# Mutating a nanobody against a TusA family sulfurtransferase

An exposed strand offers a binder backbone hydrogen bonds, while a neighbouring helix presents oily side chains mixed with positive charges. Matching both at once is the chemical problem at this site on a sulfurtransferase TusA family protein from an uncultured Cohaesibacter species.

Target sequence: MTELDLSDLKCPMPTLLTQKALERLMPGDRLHVTTTDPMARIDLPHFCSQKQHTLVEMHQLDDTRMIFIIQKGEADPSREA

Starting nanobody: QVQLVESGGGSVQPGESLRLSCQASGRSISFFIVAWYRQAPGKQRELVARISVGGNTEYGDSAWGRFTISRDNTRNTVYLQMTSLNVEDTAVYYCNGESLLRIPGGDGGEYWGRGTQVTVSS

In silico complex, binder last:
Amino acid sequence: MTELDLSDLKCPMPTLLTQKALERLMPGDRLHVTTTDPMARIDLPHFCSQKQHTLVEMHQLDDTRMIFIIQKGEADPSREA
Amino acid sequence: QVQLVESGGGSVQPGESLRLSCQASGRSISFFIVAWYRQAPGKQRELVARISVGGNTEYGDSAWGRFTISRDNTRNTVYLQMTSLNVEDTAVYYCNGESLLRIPGGDGGEYWGRGTQVTVSS
Repeated sequence: MTELDLSDLKCPMPTLLTQKALERLMPGDRLHVTTTDPMARIDLPHFCSQKQHTLVEMHQLDDTRMIFIIQKGEADPSREA
Repeated sequence: QVQLVESGGGSVQPGESLRLSCQASGRSISFFIVAWYRQAPGKQRELVARISVGGNTEYGDSAWGRFTISRDNTRNTVYLQMTSLNVEDTAVYYCNGESLLRIPGGDGGEYWGRGTQVTVSS
């Protein structure tokens, strides 16, 4: 599985790096993201909604770490090839 | 495939400056913790400088406030600015990268360049 460890990074880095990682994936691929930034609980779901990616899972791993599983969505229909 | 390529090495006289570059290909440098190591003949490889993804820096004893590591994610490059060079700085300098992004079936997420020679002689 494709893993992205963003521990100890703060806003805006978790969203920026998640976006960059998803650009390298194909639609339907899943990205497993680990974060420690409390803002990621708000920022990553919002990012997924805005970019039409699927937030498959979001859970607290321990006192500081959260795990996000994001499935890359299809290309934006408004962008023609 | 990810590659790290060093450049900027060369021969200089004591007191002069050099700027080393480590350029990534195959993946954005913005995913990497990047470090410069050096190894002189007969010595162990030692850390010179490290820069985190967020830009925090750490320096080895050999840098002594003379060297500055920096990153330019838009050029996909990490730099080591070396000033006040002396003969003891003569070594092969290696770029090391540790990727926060790990892809199934790939390598272990750590990459080394081939090194660039820095020679300081009078």

All structures here, and all judgements of whether a mutation helps, harms or preserves binding, are computed rather than measured.

At the start, the nanobody's third binding loop, CDR3, runs along the target strand from Glu3 to Asp5. Its first loop, CDR1, faces the target helix bearing Leu17, Lys20, Ala21 and Arg24. Every mutation is in the nanobody, and each mutant is compared with the parent sequence, the best design up to that point.

## Isoleucine in place of Leu101

The model rates this CDR3 mutant less likely to bind. Leu101 rests against the target's Leu4 and Ala21, bridging strand and helix, whereas the mutant has no reliable placement. Isoleucine is equally large but branches nearer the backbone, so shape may matter here. Leucine stays.

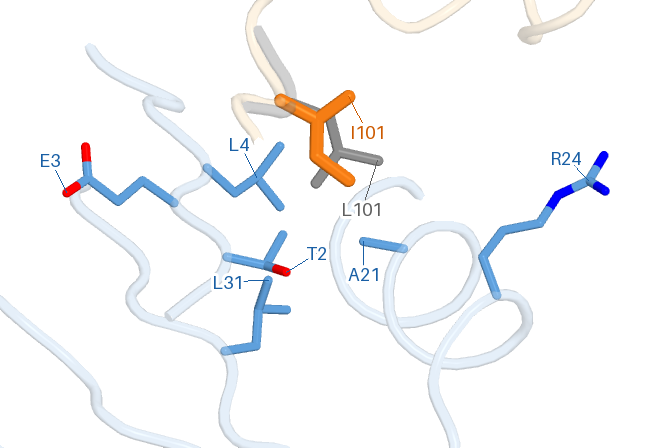
Isoleucine (new side chain, orange) in place of Leu101 (old side chain, gray), with target residues including Leu4 and Ala21 in blue. Here and below, any dashes link polar atoms that lie close in one sampled model; the discussion ignores those that don't recur across predictions.

## Phenylalanine in place of Arg102

Binding becomes far less likely, by the model, and arginine is kept. This CDR3 residue makes a backbone-to-backbone hydrogen bond with the target's Glu3. Phenylalanine could in principle do the same, so that contact does not explain why the mutant cannot be placed with confidence.

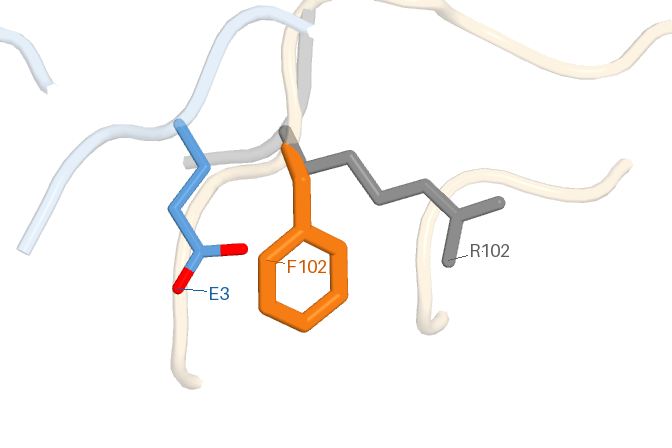
Phenylalanine in place of Arg102, beside the target's Glu3.

## Glycine in place of Leu100

This mutant is predicted to be much less likely to bind and is dropped. The backbone of Leu100, in CDR3, pairs with that of the target's Asp5, but no dependable complex emerges with glycine. Its flexibility may make an extended strand harder to hold.

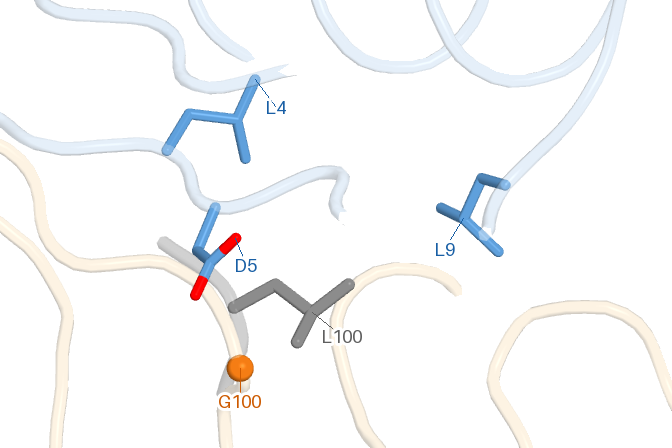
Glycine in place of Leu100, overlaid on the parent's pose near the target's Leu4, Asp5 and Leu9.

## Isoleucine in place of both Phe31 and Leu101

The pair leaves the nanobody far less likely to bind in the model, and neither mutation is kept. Phe31, in CDR1, lies against the target's Leu4, Leu17, Lys20 and Ala21; the mutant's position is uncertain. The setback exceeds that of Ile101 alone, suggesting that losing the ring adds its own cost.

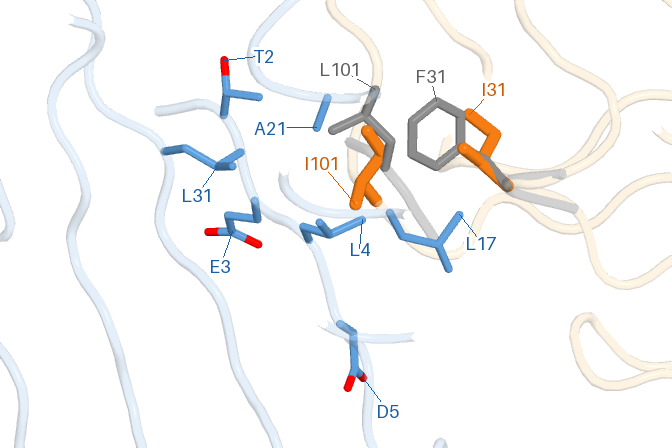
Isoleucine in place of Phe31 and Leu101, overlaid on the parent's pose near the target's Leu4, Leu17 and Ala21.

## Aspartate in place of Ser28, alanine in place of Ser30

By the model, this CDR1 mutant is about as likely to bind as the parent sequence, which is retained. Ser28 only grazes the target's Lys20, while aspartate forms a salt bridge with it. Alanine leans on that lysine as Ser30 does. A new charge pair evidently does not guarantee a better design.

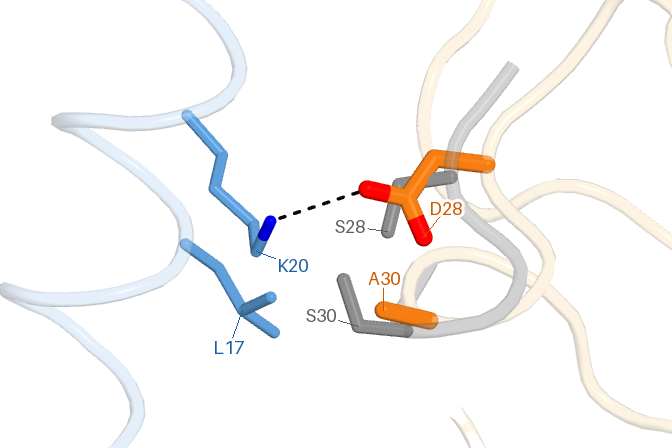
Aspartate in place of Ser28 and alanine in place of Ser30, with the target's Leu17 and Lys20.

## Glutamine in place of Ser28, serine in place of Leu101

The predicted chance of binding falls sharply, so the parent sequence stands. No trustworthy arrangement is found for the mutant. Ser28 has little contact to lose, whereas a small polar residue at 101 would poorly cover the target's Leu4 and Ala21. That is the likelier cause, though the two mutations are not separated.

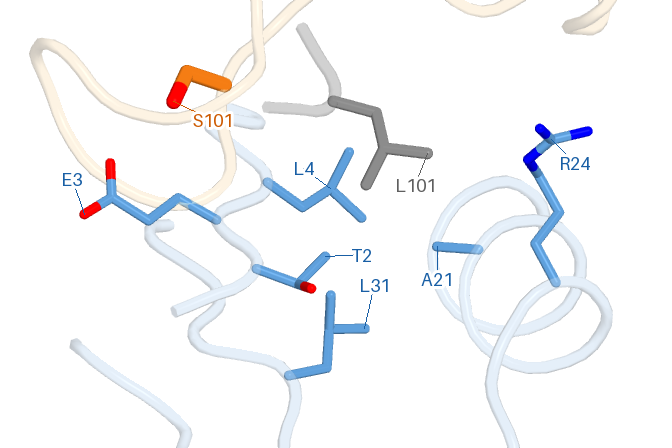
Serine in place of Leu101, overlaid on the parent's pose near the target's Leu4 and Ala21.

## Aspartate in place of Ser28, alanine in place of Gly54, arginine in place of Asp107

The model finds this mutant more likely to bind, and it becomes the parent sequence. Asp28 again forms a salt bridge with the target's Lys20. Position 54, in CDR2, trades a glancing contact with the target's Leu9 for one with Met13, and position 107, in CDR3, has no lasting contact either way. The nanobody's Leu101 also loses its packing against the target's Ala21. Since the same salt bridge appears earlier without a gain, credit belongs to the combination.

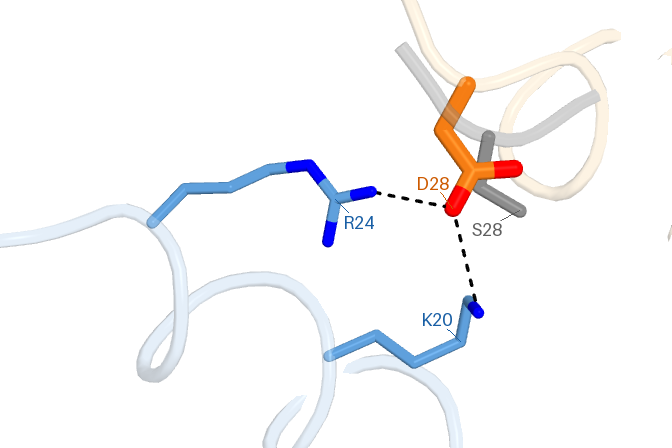
Aspartate in place of Ser28, with the target's Lys20 and Arg24.

## Serine in place of Phe31

With serine here, the nanobody is computed to be far less likely to bind, and phenylalanine stays. The ring spans the target's Leu4, Leu17, Lys20 and Ala21, while the mutant lacks a clear bound position. Serine is probably too small and polar for this largely hydrophobic patch.

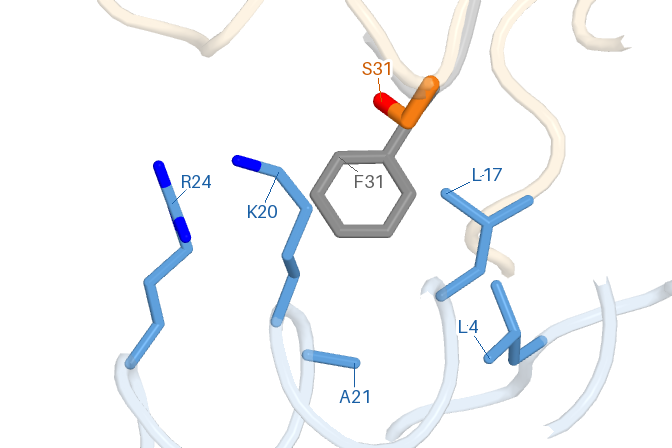
Serine in place of Phe31, overlaid on the parent's pose near the target's Leu4, Leu17, Lys20 and Ala21.

## Valine in place of Phe31

Valine also makes binding much less likely in the model and is discarded. It gives no convincing complex, although it is hydrophobic like the ring it replaces. Oiliness alone seems insufficient: a short, branched side chain may not reach across the target's Leu4 and Leu17.

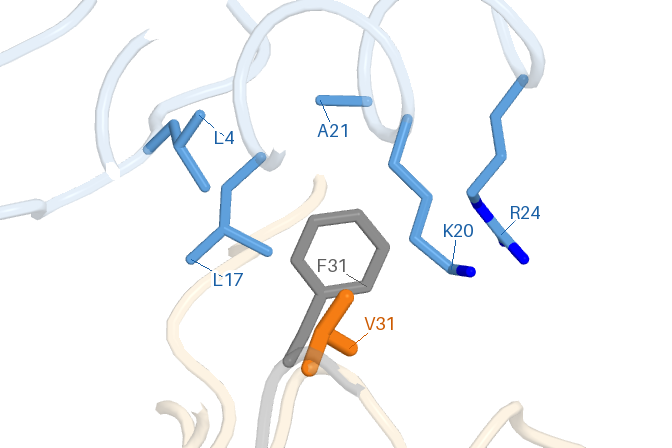
Valine in place of Phe31, with the target's Leu4, Leu17, Lys20 and Ala21.

## Glutamine in place of both Asp28 and Phe31

This CDR1 mutant is far less likely to bind, according to the model, and is set aside. It removes both the charge that pairs with the target's Lys20 and the ring covering the adjacent patch, and its own contacts cannot be assigned. The single mutants at 31 suggest that losing the ring could be enough.

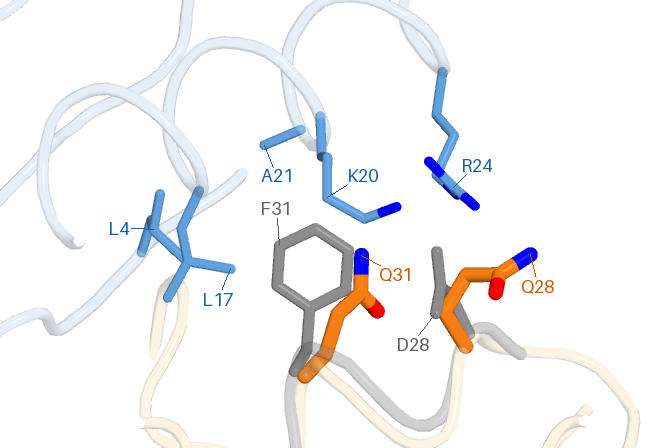
Glutamine in place of Asp28 and Phe31, overlaid on the parent's pose near the target's Leu17, Lys20 and Arg24.

## Phenylalanine in place of Val53, valine in place of Leu100, asparagine in place of Ile103

Together these greatly lower the modelled likelihood of binding, and none is kept. In the parent sequence, Val53 of CDR2 sits against the target's Leu9, Leu100 pairs with the target's Asp5, and Ile103 brushes the target's Met1 and Thr2. Crowding at 53 or altered branching at 100 could contribute, but without a reliable mutant structure the cause is unresolved.

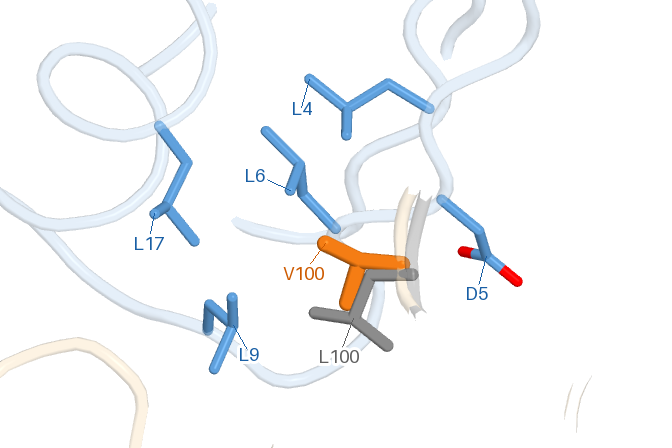
Valine in place of Leu100, with target residues including Leu4, Asp5 and Leu9.

## Tryptophan in place of Phe31, asparagine in place of Leu101

The model judges this mutant much less likely to bind, leaving the parent sequence unchanged. Both original side chains press on the target's Leu4, and their replacements yield no credible placement. Tryptophan may be too bulky or asparagine too polar; tryptophan's own effect remains unknown.

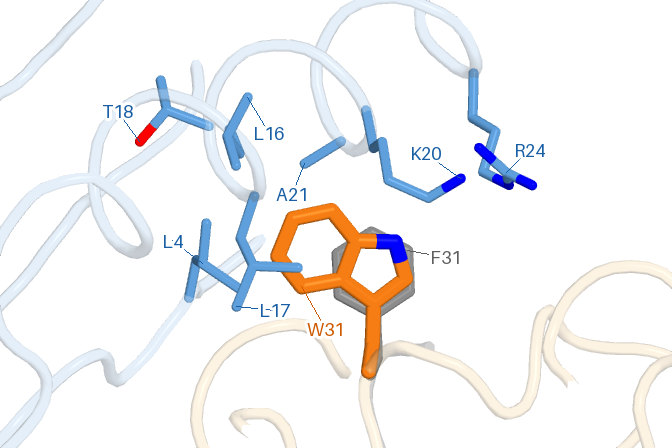
Tryptophan in place of Phe31, overlaid on the parent's pose near the target's Leu4, Leu17, Lys20 and Ala21.

## Glutamate in place of Asn56

Binding is predicted to be more likely, and Glu56 joins the parent sequence. Neither residue at this CDR2 position makes a persistent contact with the target. The gain belongs to this one mutation, but the contacts do not explain it.

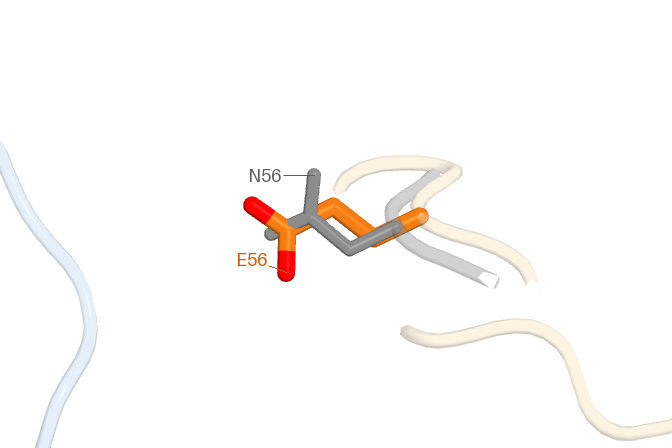
Glutamate in place of Asn56, with no target residue near enough to draw.

## Asparagine in place of Gly109

The computed likelihood of binding is essentially unchanged, and glycine is retained. This CDR3 position has no regular partner on the target before or after, which is consistent with its tolerating the change.

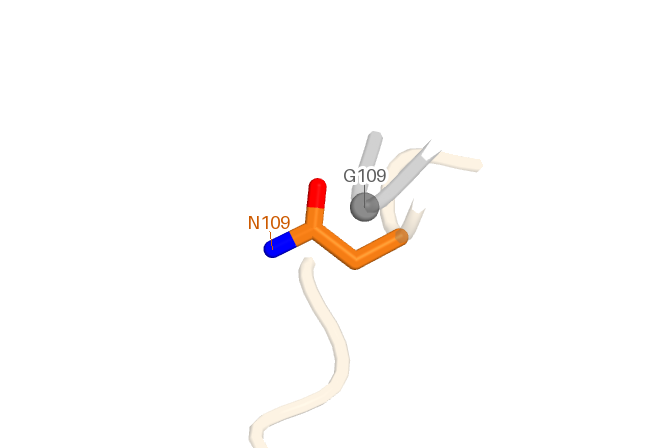
Asparagine in place of Gly109, with no target residue close enough to show.

## Alanine in place of Ser30, glutamate in place of Gly106

This mutant is more likely to bind, by the model, and both mutations carry forward. In CDR1, alanine preserves serine's contact with the target's Lys20, and its methyl group may suit the lysine's hydrocarbon stem. Position 106, in CDR3, holds no stable contact in either form. The contacts do not reveal which mutation helps.

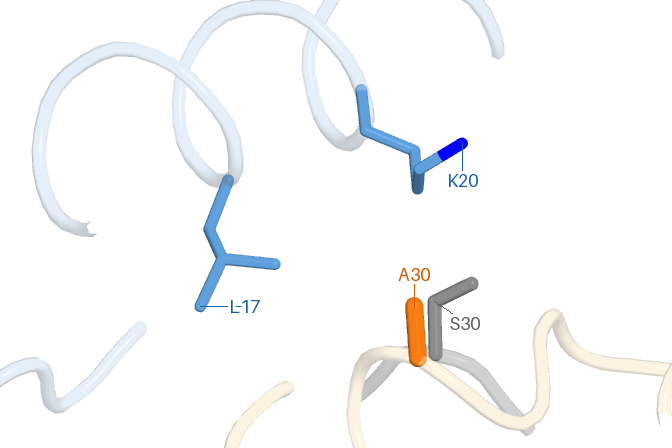
Alanine in place of Ser30, with the target's Leu17 and Lys20.

## Glycine in place of Leu101, serine in place of Pro104

The model makes binding far less likely for this CDR3 pair, which is rejected. Leu101 now nestles against the target's Thr2 and Leu4, and Pro104 against the target's Met1 and Thr2. The mutant has no well-defined bound position, plausibly because it sheds nonpolar surface and loosens the loop at once.

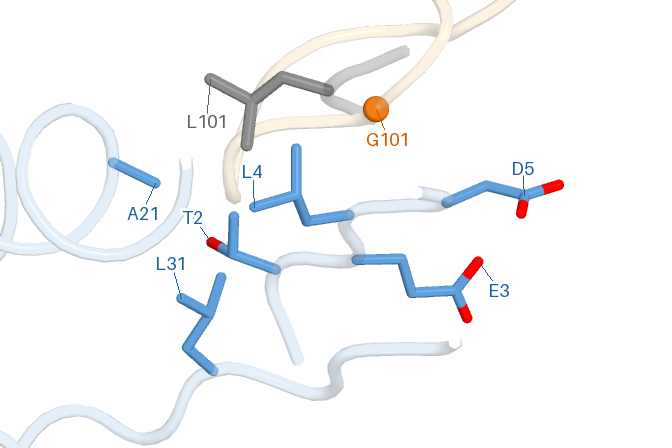
Glycine in place of Leu101, overlaid on the parent's pose near the target's Thr2 and Leu4.

## Histidine in place of Arg102, methionine in place of Pro104

A large drop in the predicted chance of binding follows, and neither mutation is adopted. His102 keeps the backbone hydrogen bond to the target's Glu3. Met104 still lies against the target's Met1 and adds a backbone hydrogen bond there, but lacks proline's packing against Thr2. Losing arginine's charge or proline's rigidity may matter, though the contacts alone hardly explain so large a loss.

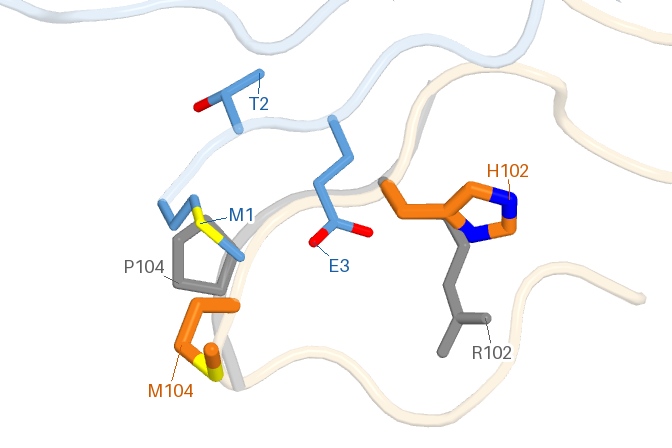
Histidine in place of Arg102 and methionine in place of Pro104, with the target's Met1, Thr2 and Glu3.

## Threonine in place of Ile33, arginine in place of Leu100

In the model, this mutant is more likely to bind, and it replaces the parent sequence. Arg100 keeps leucine's backbone pairing with the target's Asp5. It adds hydrogen bonds to the target backbone at Asp5 and Ser7 and lies against Asp5 and Leu9, which suits a long hydrocarbon stem tipped with hydrogen bond donors. Position 33, in CDR1, makes no sustained contact before or after. Arginine is the likelier contributor, but it is not tested alone.

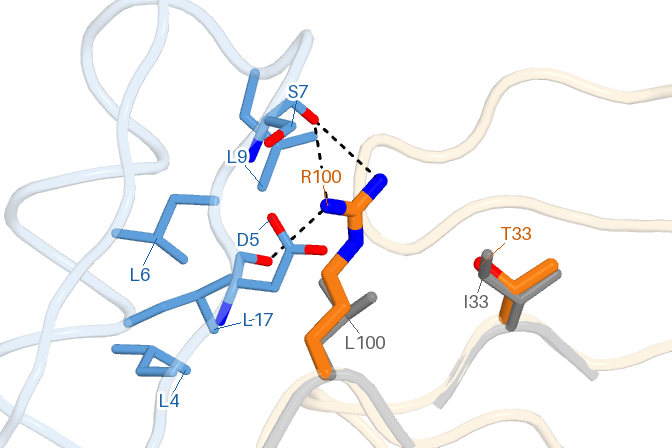
Arginine in place of Leu100 and threonine in place of Ile33, with target residues including Asp5, Ser7 and Leu9.

## The resulting design

That mutant is the best overall. It is predicted to be far more likely to bind than the starting nanobody, and its interface is modelled with confidence. It carries the new residues Asp28, Ala30, Thr33, Ala54, Glu56, Arg100, Glu106 and Arg107.

Final sequence: QVQLVESGGGSVQPGESLRLSCQASGRDIAFFTVAWYRQAPGKQRELVARISVAGETEYGDSAWGRFTISRDNTRNTVYLQMTSLNVEDTAVYYCNGESRLRIPGERGGEYWGRGTQVTVSS

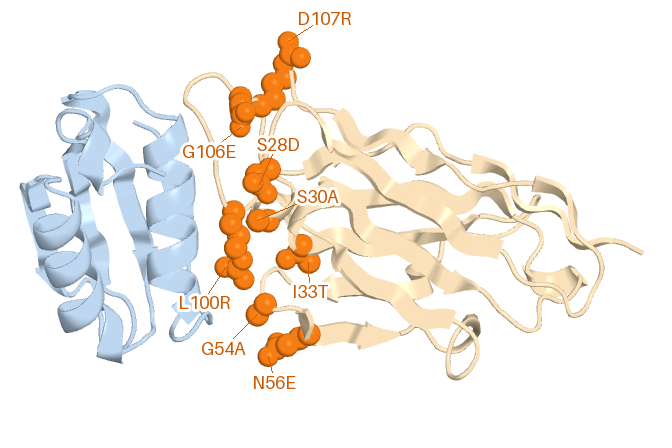
The whole final complex, with the target pale blue, the nanobody pale orange and side chains that differ from the start as orange spheres.

## What this target wants from a binder

The predictions favor a hydrophobic centre around the target's Leu4, supplied by the nanobody's Phe31 and Leu101. An aromatic ring appears to suit 31 and leucine's particular shape to suit 101. Every mutant that replaces either fares worse.

Along the target's strand, they favor backbone pairing from nanobody positions 100 and 102, with arginine at both. Pro104 covers the target's first residues, and Val53 meets the target's Leu9. Beside the target's Lys20, the favored design has an acidic residue at 28 and a small one at 30, although neither is shown to help alone. Glutamate at 56 is also favored, for no visible structural reason.

The predictions argue against small, polar or beta-branched residues at 31 and 101, glycine at 100 and aromatic replacements for Arg102. They also caution against trusting a new salt bridge or hydrogen bond by itself, since either can appear in a mutant that is no more likely to bind.